The target was a DUF11 domain-containing protein from Thiotrichales.

Target sequence: MFPKLHLFKKRDYAYLLVAASVIAGGIAIANTQTSKAPLQNTMTAYVVSVDQAGKEVLQPATEVEPGQTVEYQLTYENTGTNPLKDLIVTGPVPRVTAYIGKSAFTEAKAALQVSIDGGKTFENEPVKRMVKDANGKKVEKVIPPSAYTHLRWTMKEPLNAGEVQNFAYRSTVK

Starting binder: SIYEDFKEIYEVLSKVPGVDLDRVRKKYDSLDEEDQETFIDLMDLFLFAVMAGNPGAFEFLEEILNQ

Backbone model:
């Protein structure tokens, strides 16, 4: 349930990131054309803070403010009796957040790729593009992680029956 | 450009069942450039809510379009 608010004032919608952390019927799985597969997934958002001792503390996100760090945790479970092959896990990065470089994590044997074009194409890091400098000369520039729109893990091994895999990544709220 | 950003997100929206694309385009066209930037950010957040399985996603979209 979203509260009534004046939606066209920039930065007033930071709390909406919290509402997007909902799990009910996690359909955000890769290749959902096989949505009949016995695969259960969840996506949960945590606000990352640092306590007085300098230790990171994760709290379930209920609302966020500009400058805060959010960690998304994705859990995938094979609830069937057969291995699931070629699993692709996608982590979207909302435009109102900036992906934190090297924060993507999984214990699974998986290849990570990223998108800078809204998920149309994916490529390995570092992402490089030819751009013109101030003098009009073409130079190669590394595209910053803050420009990423999606992360994608491609599992190298099957997700076996009853097996659970976890994926995580972090962003800063703009 | 802001228009290219809108075209990109519009294409993704066209793949989501239940989105009234005509209302989306009309709303975008009715806004000045500053509000168009905000509108694109809100549409992207709607798409994130859909992908996350948020059952309030379409209520959120309705709120955006009724502004």
């Amino acid at each position: 349930m979203f509260p009534k608010l004046h939606l066209f004032k920039k930065r007033d919608y930071a709390y909406l990131l919290v509402a997007a952390s909902v799990i009910a019927g996690g359909i955000a799985i890769a290749n959902t054309q096989t949505s009949k597969a016995p695969l259960q997934n969840t996506m949960t958002a945590y606000v990352v803070s640092v306590d007085q001792a300098g230790k990171e503390v994760l709290q379930p996100a209920t609302e966020v403010e500009p400058g805060q760090t959010v960690e998304y945790q994705l859990t995938y479970e094979n609830t069937g009796t057969n291995p699931l092959k070629d699993l692709i896990v996608t982590g979207p990065v909302p435009r109102v957040t900036a992906y934190i470089g090297k924060s993507a994590f999984t214990e699974a044997k998986a290849a990570l790729q990223v998108s800078i074009d809204g998920g149309k194409t994916f490529e390995n890091e570092p992402v490089k593009r030819m751009v013109k400098d101030a003098n009009g000369k073409k130079v190669e520039k590394v595209i910053p992680p803050s420009a990423y729109t999606h992360l994608r893990w491609t599992m190298k091994e099957p997700l076996n029956a009853g097996e659970v895999q976890n994926f995580a990544y972090r962003s800063t709220v703009k | 450009s802001i228009y290219e950003d809108f075209k990109e997100i519009y294409e993704v929206l066209s793949k989501v069942p239940g989105v009234d694309l005509d209302r989306v385009r009309k709303k975008y066209d009715s806004l000045d450039e500053e509000d168009q930037e905000t509108f694109i950010d809100l549409m992207d957040l709607f798409l994130f809510a859909v992908m996350a399985g948020n059952p309030g996603a379409f209520e959120f979209l309705e709120e955006i379009l009724n502004q």

Every structure and binding outcome here is a computed prediction, not a measurement.

The first mutant carried Gln67Glu, at the binder's C terminus, where glutamine had rested against target Phe8. Its predicted effect on binding was neutral. The pose shifted, and the glutamate kept Phe8 while packing against and hydrogen-bonding to target His6. A bond at a loose chain end may be worth little. The starting design remained the current lead.

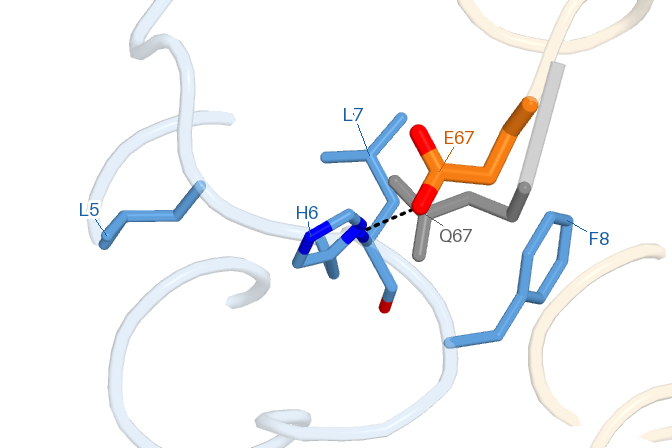
Gln67Glu, with the old side chain in gray, the new one in orange, and target Leu5, His6, Leu7 and Phe8 in blue. Only one of the repeated predictions is pictured each time, with dashes for its possible hydrogen bonds; the discussion ignores those that don't recur across predictions.

Phe48Ile replaced a helix 3 ring that sat among target Met43, Tyr72, Pro92 and Pro94. In this mutant, predicted recognition of the target was poorer. No reliable pose emerged, but a shorter, branched side chain probably could not match the ring's broad contact with tyrosine and proline.

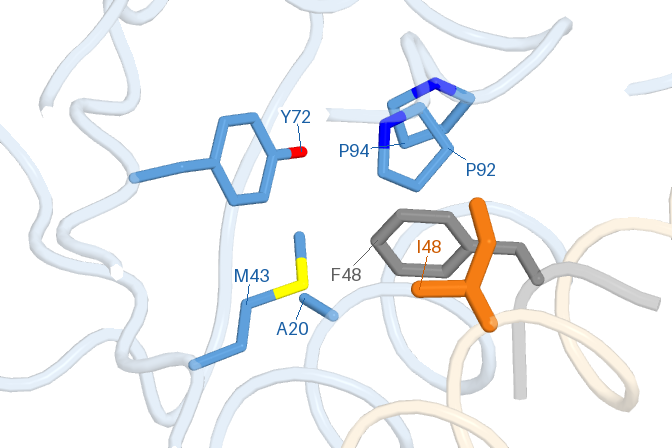
Phe48Ile with target Met43, Tyr72, Pro92 and Pro94.

Ala52Met lengthened a helix 3 residue that touched target Met43. The modelled verdict was a probable improvement, and this mutant became the current lead. In a shifted pose, methionine kept Met43 and reached target Ala19 and Ala20, plausibly covering more nonpolar surface. Elsewhere, binder Leu31 and Asp35 picked up target Leu7, and binder Asp41 met target Lys10.

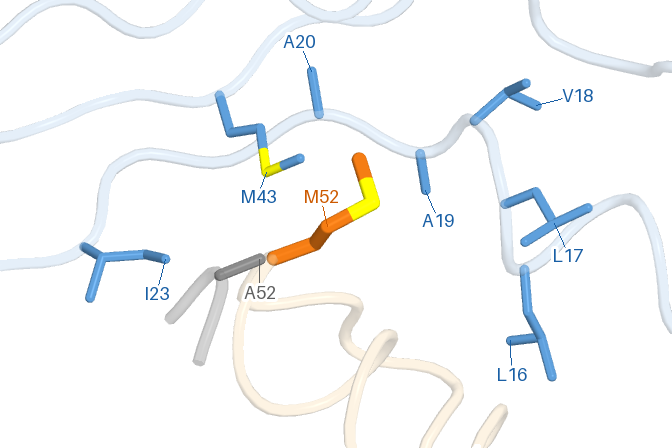
Ala52Met with nearby target residues, including Ala19, Ala20 and Met43.

Phe48Glu put an acid in place of the ring, which now touched target Leu17 as well as its earlier partners. Judged against the current lead, the effect was a large reduction in predicted binding. The binder could not be placed with confidence. Like isoleucine, glutamate gave up the aromatic face, and it presumably also paid to bury a charge in a nonpolar patch.

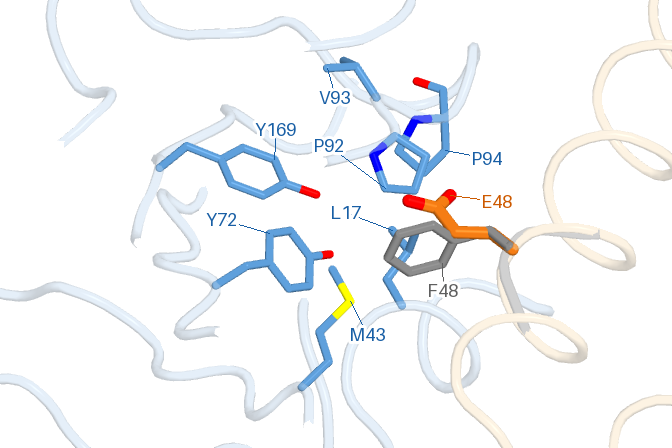
Phe48Glu laid onto the earlier pose, with target Leu17, Met43, Tyr72, Pro92 and Pro94.

Leu42Lys changed a helix 3 leucine that leaned on target Phe8. With this edit, the modelled interaction was severely undermined. There was no trustworthy pose to inspect, though a charged lysine was likely a poor substitute for leucine's hydrophobic packing against the ring.

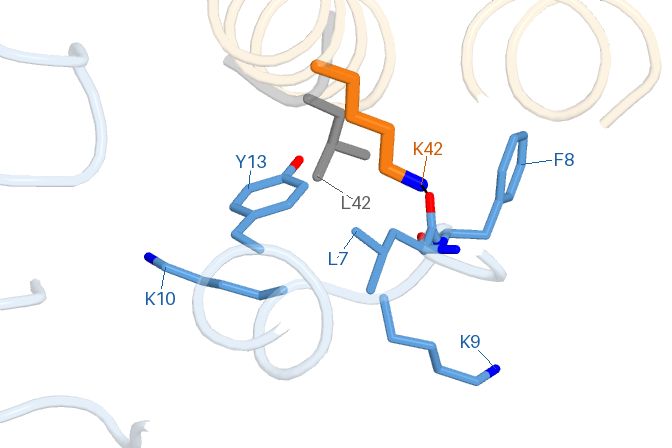
Leu42Lys with target Leu7, Phe8, Lys9, Lys10 and Tyr13.

Leu47Pro altered a helix 3 position with no consistent target contact. When its effect on binding was computed, the call was unfavorable. Proline made no lasting contact either. Some contacts formed elsewhere, but binder Asp41 lost its salt bridge to target Lys10, and binder Phe60 left target Tyr13. Proline lacks the backbone hydrogen that helices use for bonding, so it may have distorted the main interface helix.

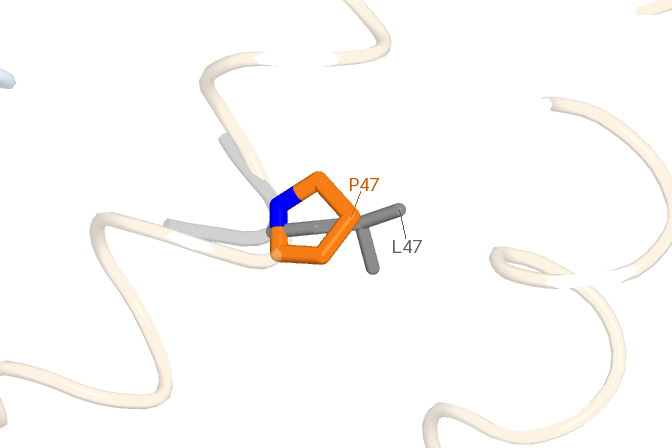
Leu47Pro, with no target residue close enough to be drawn.

Leu42Ser put a small polar residue where leucine met target Phe8. Recognition of the target was predicted to be poorer. Serine only grazed target Leu7, and the pose shifted. Binder Thr38 and Leu45 found new partners, but binder Glu8 lost its salt bridge to target Lys120, and binder Leu31 and Asp35 left Leu7. Together with the lysine result, this suggested that position 42 needed nonpolar bulk.

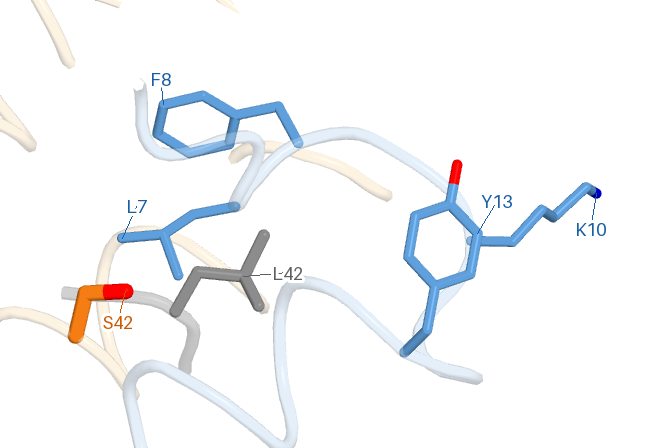
Leu42Ser with target Leu7, Phe8, Lys10 and Tyr13.

Asp44Ile replaced a helix 3 aspartate that lay against target Arg95 and hydrogen-bonded to its backbone. The computed verdict was a probable impairment, and a large one. No dependable pose resulted. Isoleucine's side chain cannot accept a hydrogen bond, which likely left that backbone without a partner.

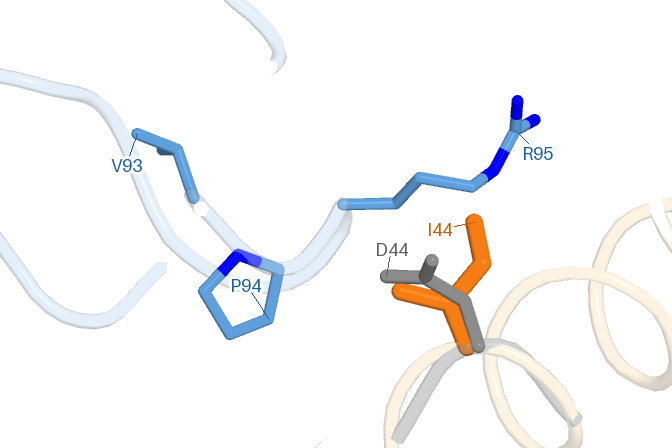
Asp44Ile laid onto the earlier pose, with target Val93, Pro94 and Arg95.

The next mutant combined Asp44Leu, Phe48Leu and Glu63Arg. Binder Asp44 had held target Arg95, Phe48 had filled the patch around target Tyr72, and Glu63, in helix 4, had touched target Tyr13. Relative to the current lead, predicted binding fell sharply. In a different pose, Leu44 met target Tyr15, Leu48 only brushed target Ala19, and Arg63 hydrogen-bonded to target Asn41. Losing both Asp44 and Phe48 was a plausible cause, although no edit was isolated.

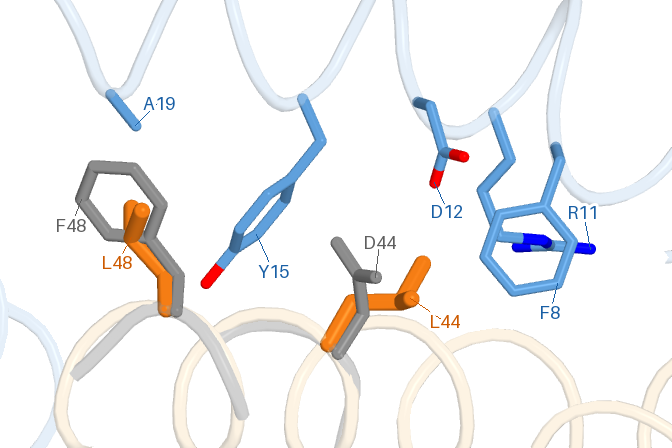
Phe48Leu and Asp44Leu, with the old binder laid onto the new pose near target Phe8, Tyr15 and Ala19.

Asp44Met offered a flexible side chain in place of the aspartate bonded to target Arg95. As a result, the predicted interaction was greatly weakened, and the pose was uncertain. Methionine fared as badly as isoleucine, suggesting that the loss of the hydrogen bond and negative charge mattered more than shape.

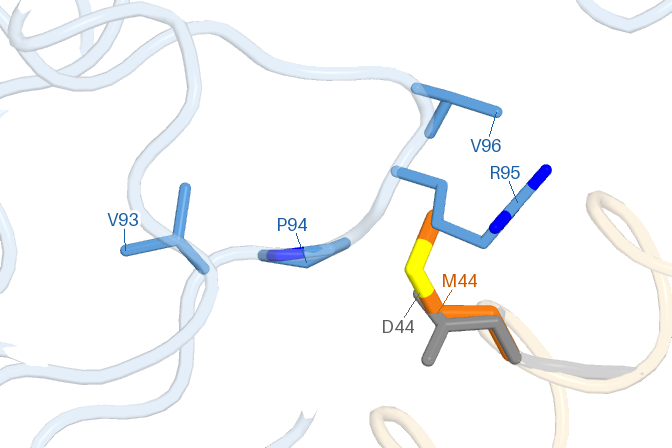
Asp44Met laid onto the earlier pose, with target Val93, Pro94, Arg95 and Val96.

Asp35Met, Met51Phe and Asn54Gln came together. In helix 3, Asp35 had touched target Leu7 and Met51 target Pro92, while the loop residue Asn54 had skimmed target Tyr15, Leu16 and Ala19. The call on predicted binding was favorable, and all three edits joined Ala52Met in the current lead. Met35 settled against target Phe8, and Phe51 against target Met43, Leu74 and Pro92. Gln54 contacted target Leu16 and Ala19, hydrogen-bonding to the Leu16 backbone. Added nonpolar packing at both ends of helix 3 may have helped, but the credit belonged to the set.

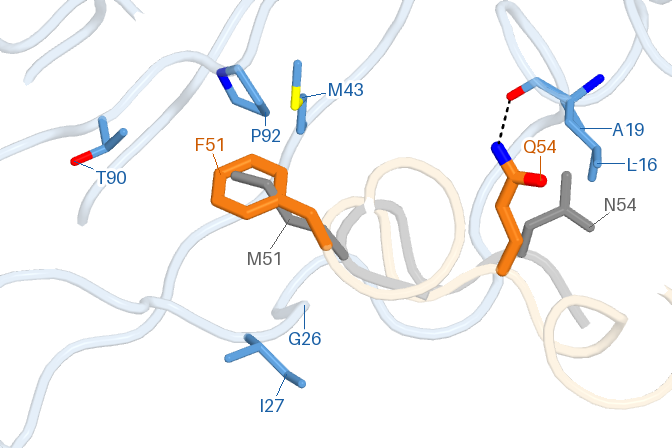
Met51Phe and Asn54Gln with target Leu16, Ala19, Met43 and Pro92.

Val12Arg changed a helix 1 valine that scarcely reached target Gly118. In this mutant, modelled recognition was better, so the edit was carried into the current lead. Arginine packed against Gly118 as the pose shifted. Binder Glu8 gained a hydrogen bond to the Gly118 backbone, and binder Glu11 a salt bridge with target Lys120. The longer side chain may have helped seat helix 1 against this target loop.

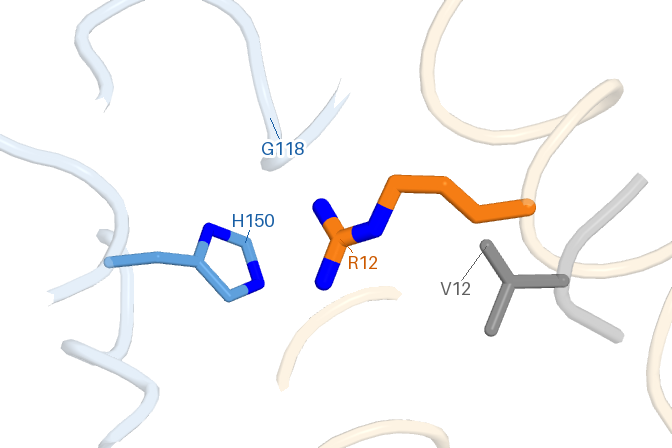
Val12Arg with target Gly118 and His150.

Pro55Ala edited a binder loop residue that had no regular partner on the target. The prediction was a probable wash, and the current lead stayed. Alanine formed no stable contact either, suggesting that the interface depended little on this proline.

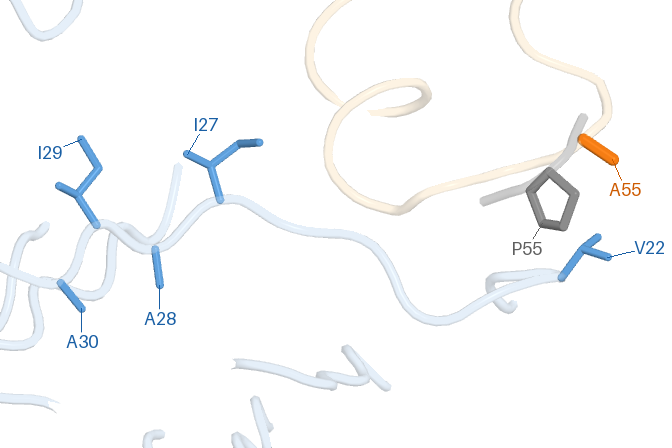
Pro55Ala with target Val22 and Ile27 through Ala30.

Leu45Arg changed a helix 3 leucine that made no persistent target contact in the current lead. The effect on computed binding was a steep reduction. No convincing pose was found, so contacts could not explain the result. A long, charged side chain may have fitted poorly between the binder's Leu42 and Phe48.

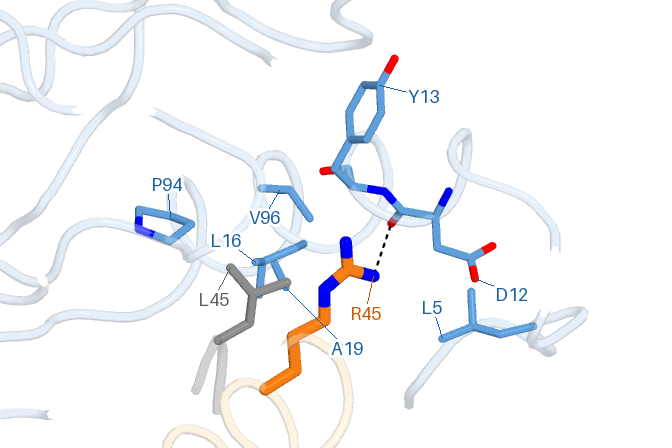
Leu45Arg with target Tyr13, Leu16, Pro94 and Val96.

Leu45Val shortened the same leucine, with its lack of steady target contacts. Owing to this edit, the predicted interaction was badly undermined. Valine did touch target Tyr13 and Leu16, but the pose shifted, and binder Leu31, Met35 and Thr38 all lost target Phe8, although binder Phe60 gained it. Since a charged and a smaller nonpolar replacement both fared badly, leucine's particular shape may have helped position helix 3.

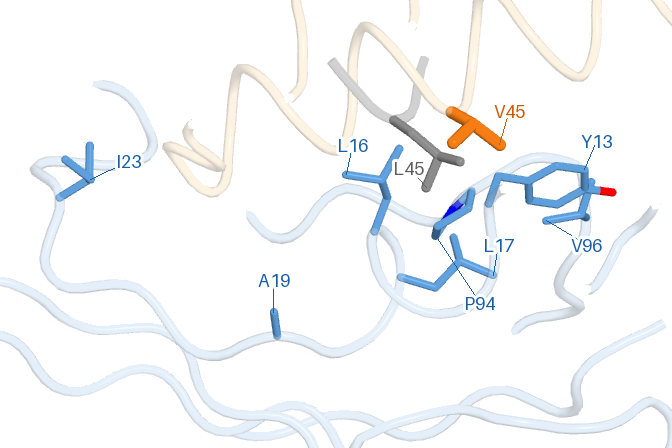
Leu45Val with target Tyr13, Leu16, Pro94 and Val96.

The best design overall carried Val12Arg, Asp35Met, Met51Phe, Ala52Met and Asn54Gln. It was predicted to bind far better than the start, with a confidently modelled interface.

Final binder: SIYEDFKEIYERLSKVPGVDLDRVRKKYDSLDEEMQETFIDLMDLFLFAVFMGQPGAFEFLEEILNQ

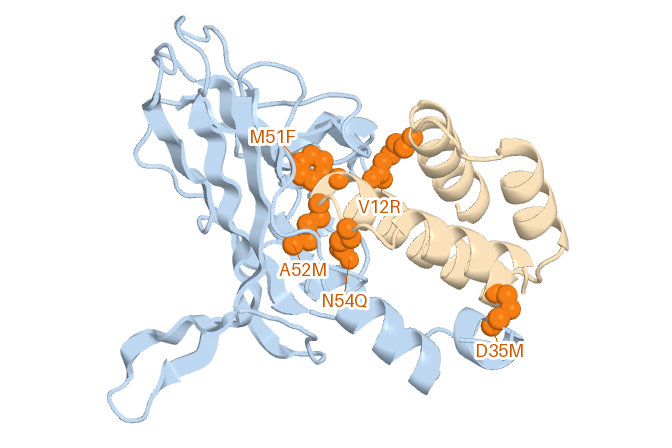
The final complex, with the target in pale blue, the binder in pale orange and the changed side chains as orange spheres.

For this target, the predictions favored a binder whose helix 3 spanned two nonpolar sites with a polar anchor between them. At one site, an aromatic Phe48 met target Met43, Tyr72, Pro92 and Pro94, supported by large hydrophobic side chains at binder positions 51 and 52. At the other, a nonpolar Leu42 joined binder Leu31, Met35 and Thr38 around target Phe8. Between them, binder Asp44 hydrogen-bonded to the backbone of target Arg95, while binder Asp5 and Asp41 paired with that arginine's charge. In helix 1, Glu8, Glu11 and the long Arg12 engaged the target loop bearing Gly118 and Lys120.

The predictions disfavored removing the ring at binder position 48, placing polar or charged residues at 42, making 44 hydrophobic, or putting proline within helix 3. They also favored keeping leucine at 45, even though its direct contacts gave little sign of its importance.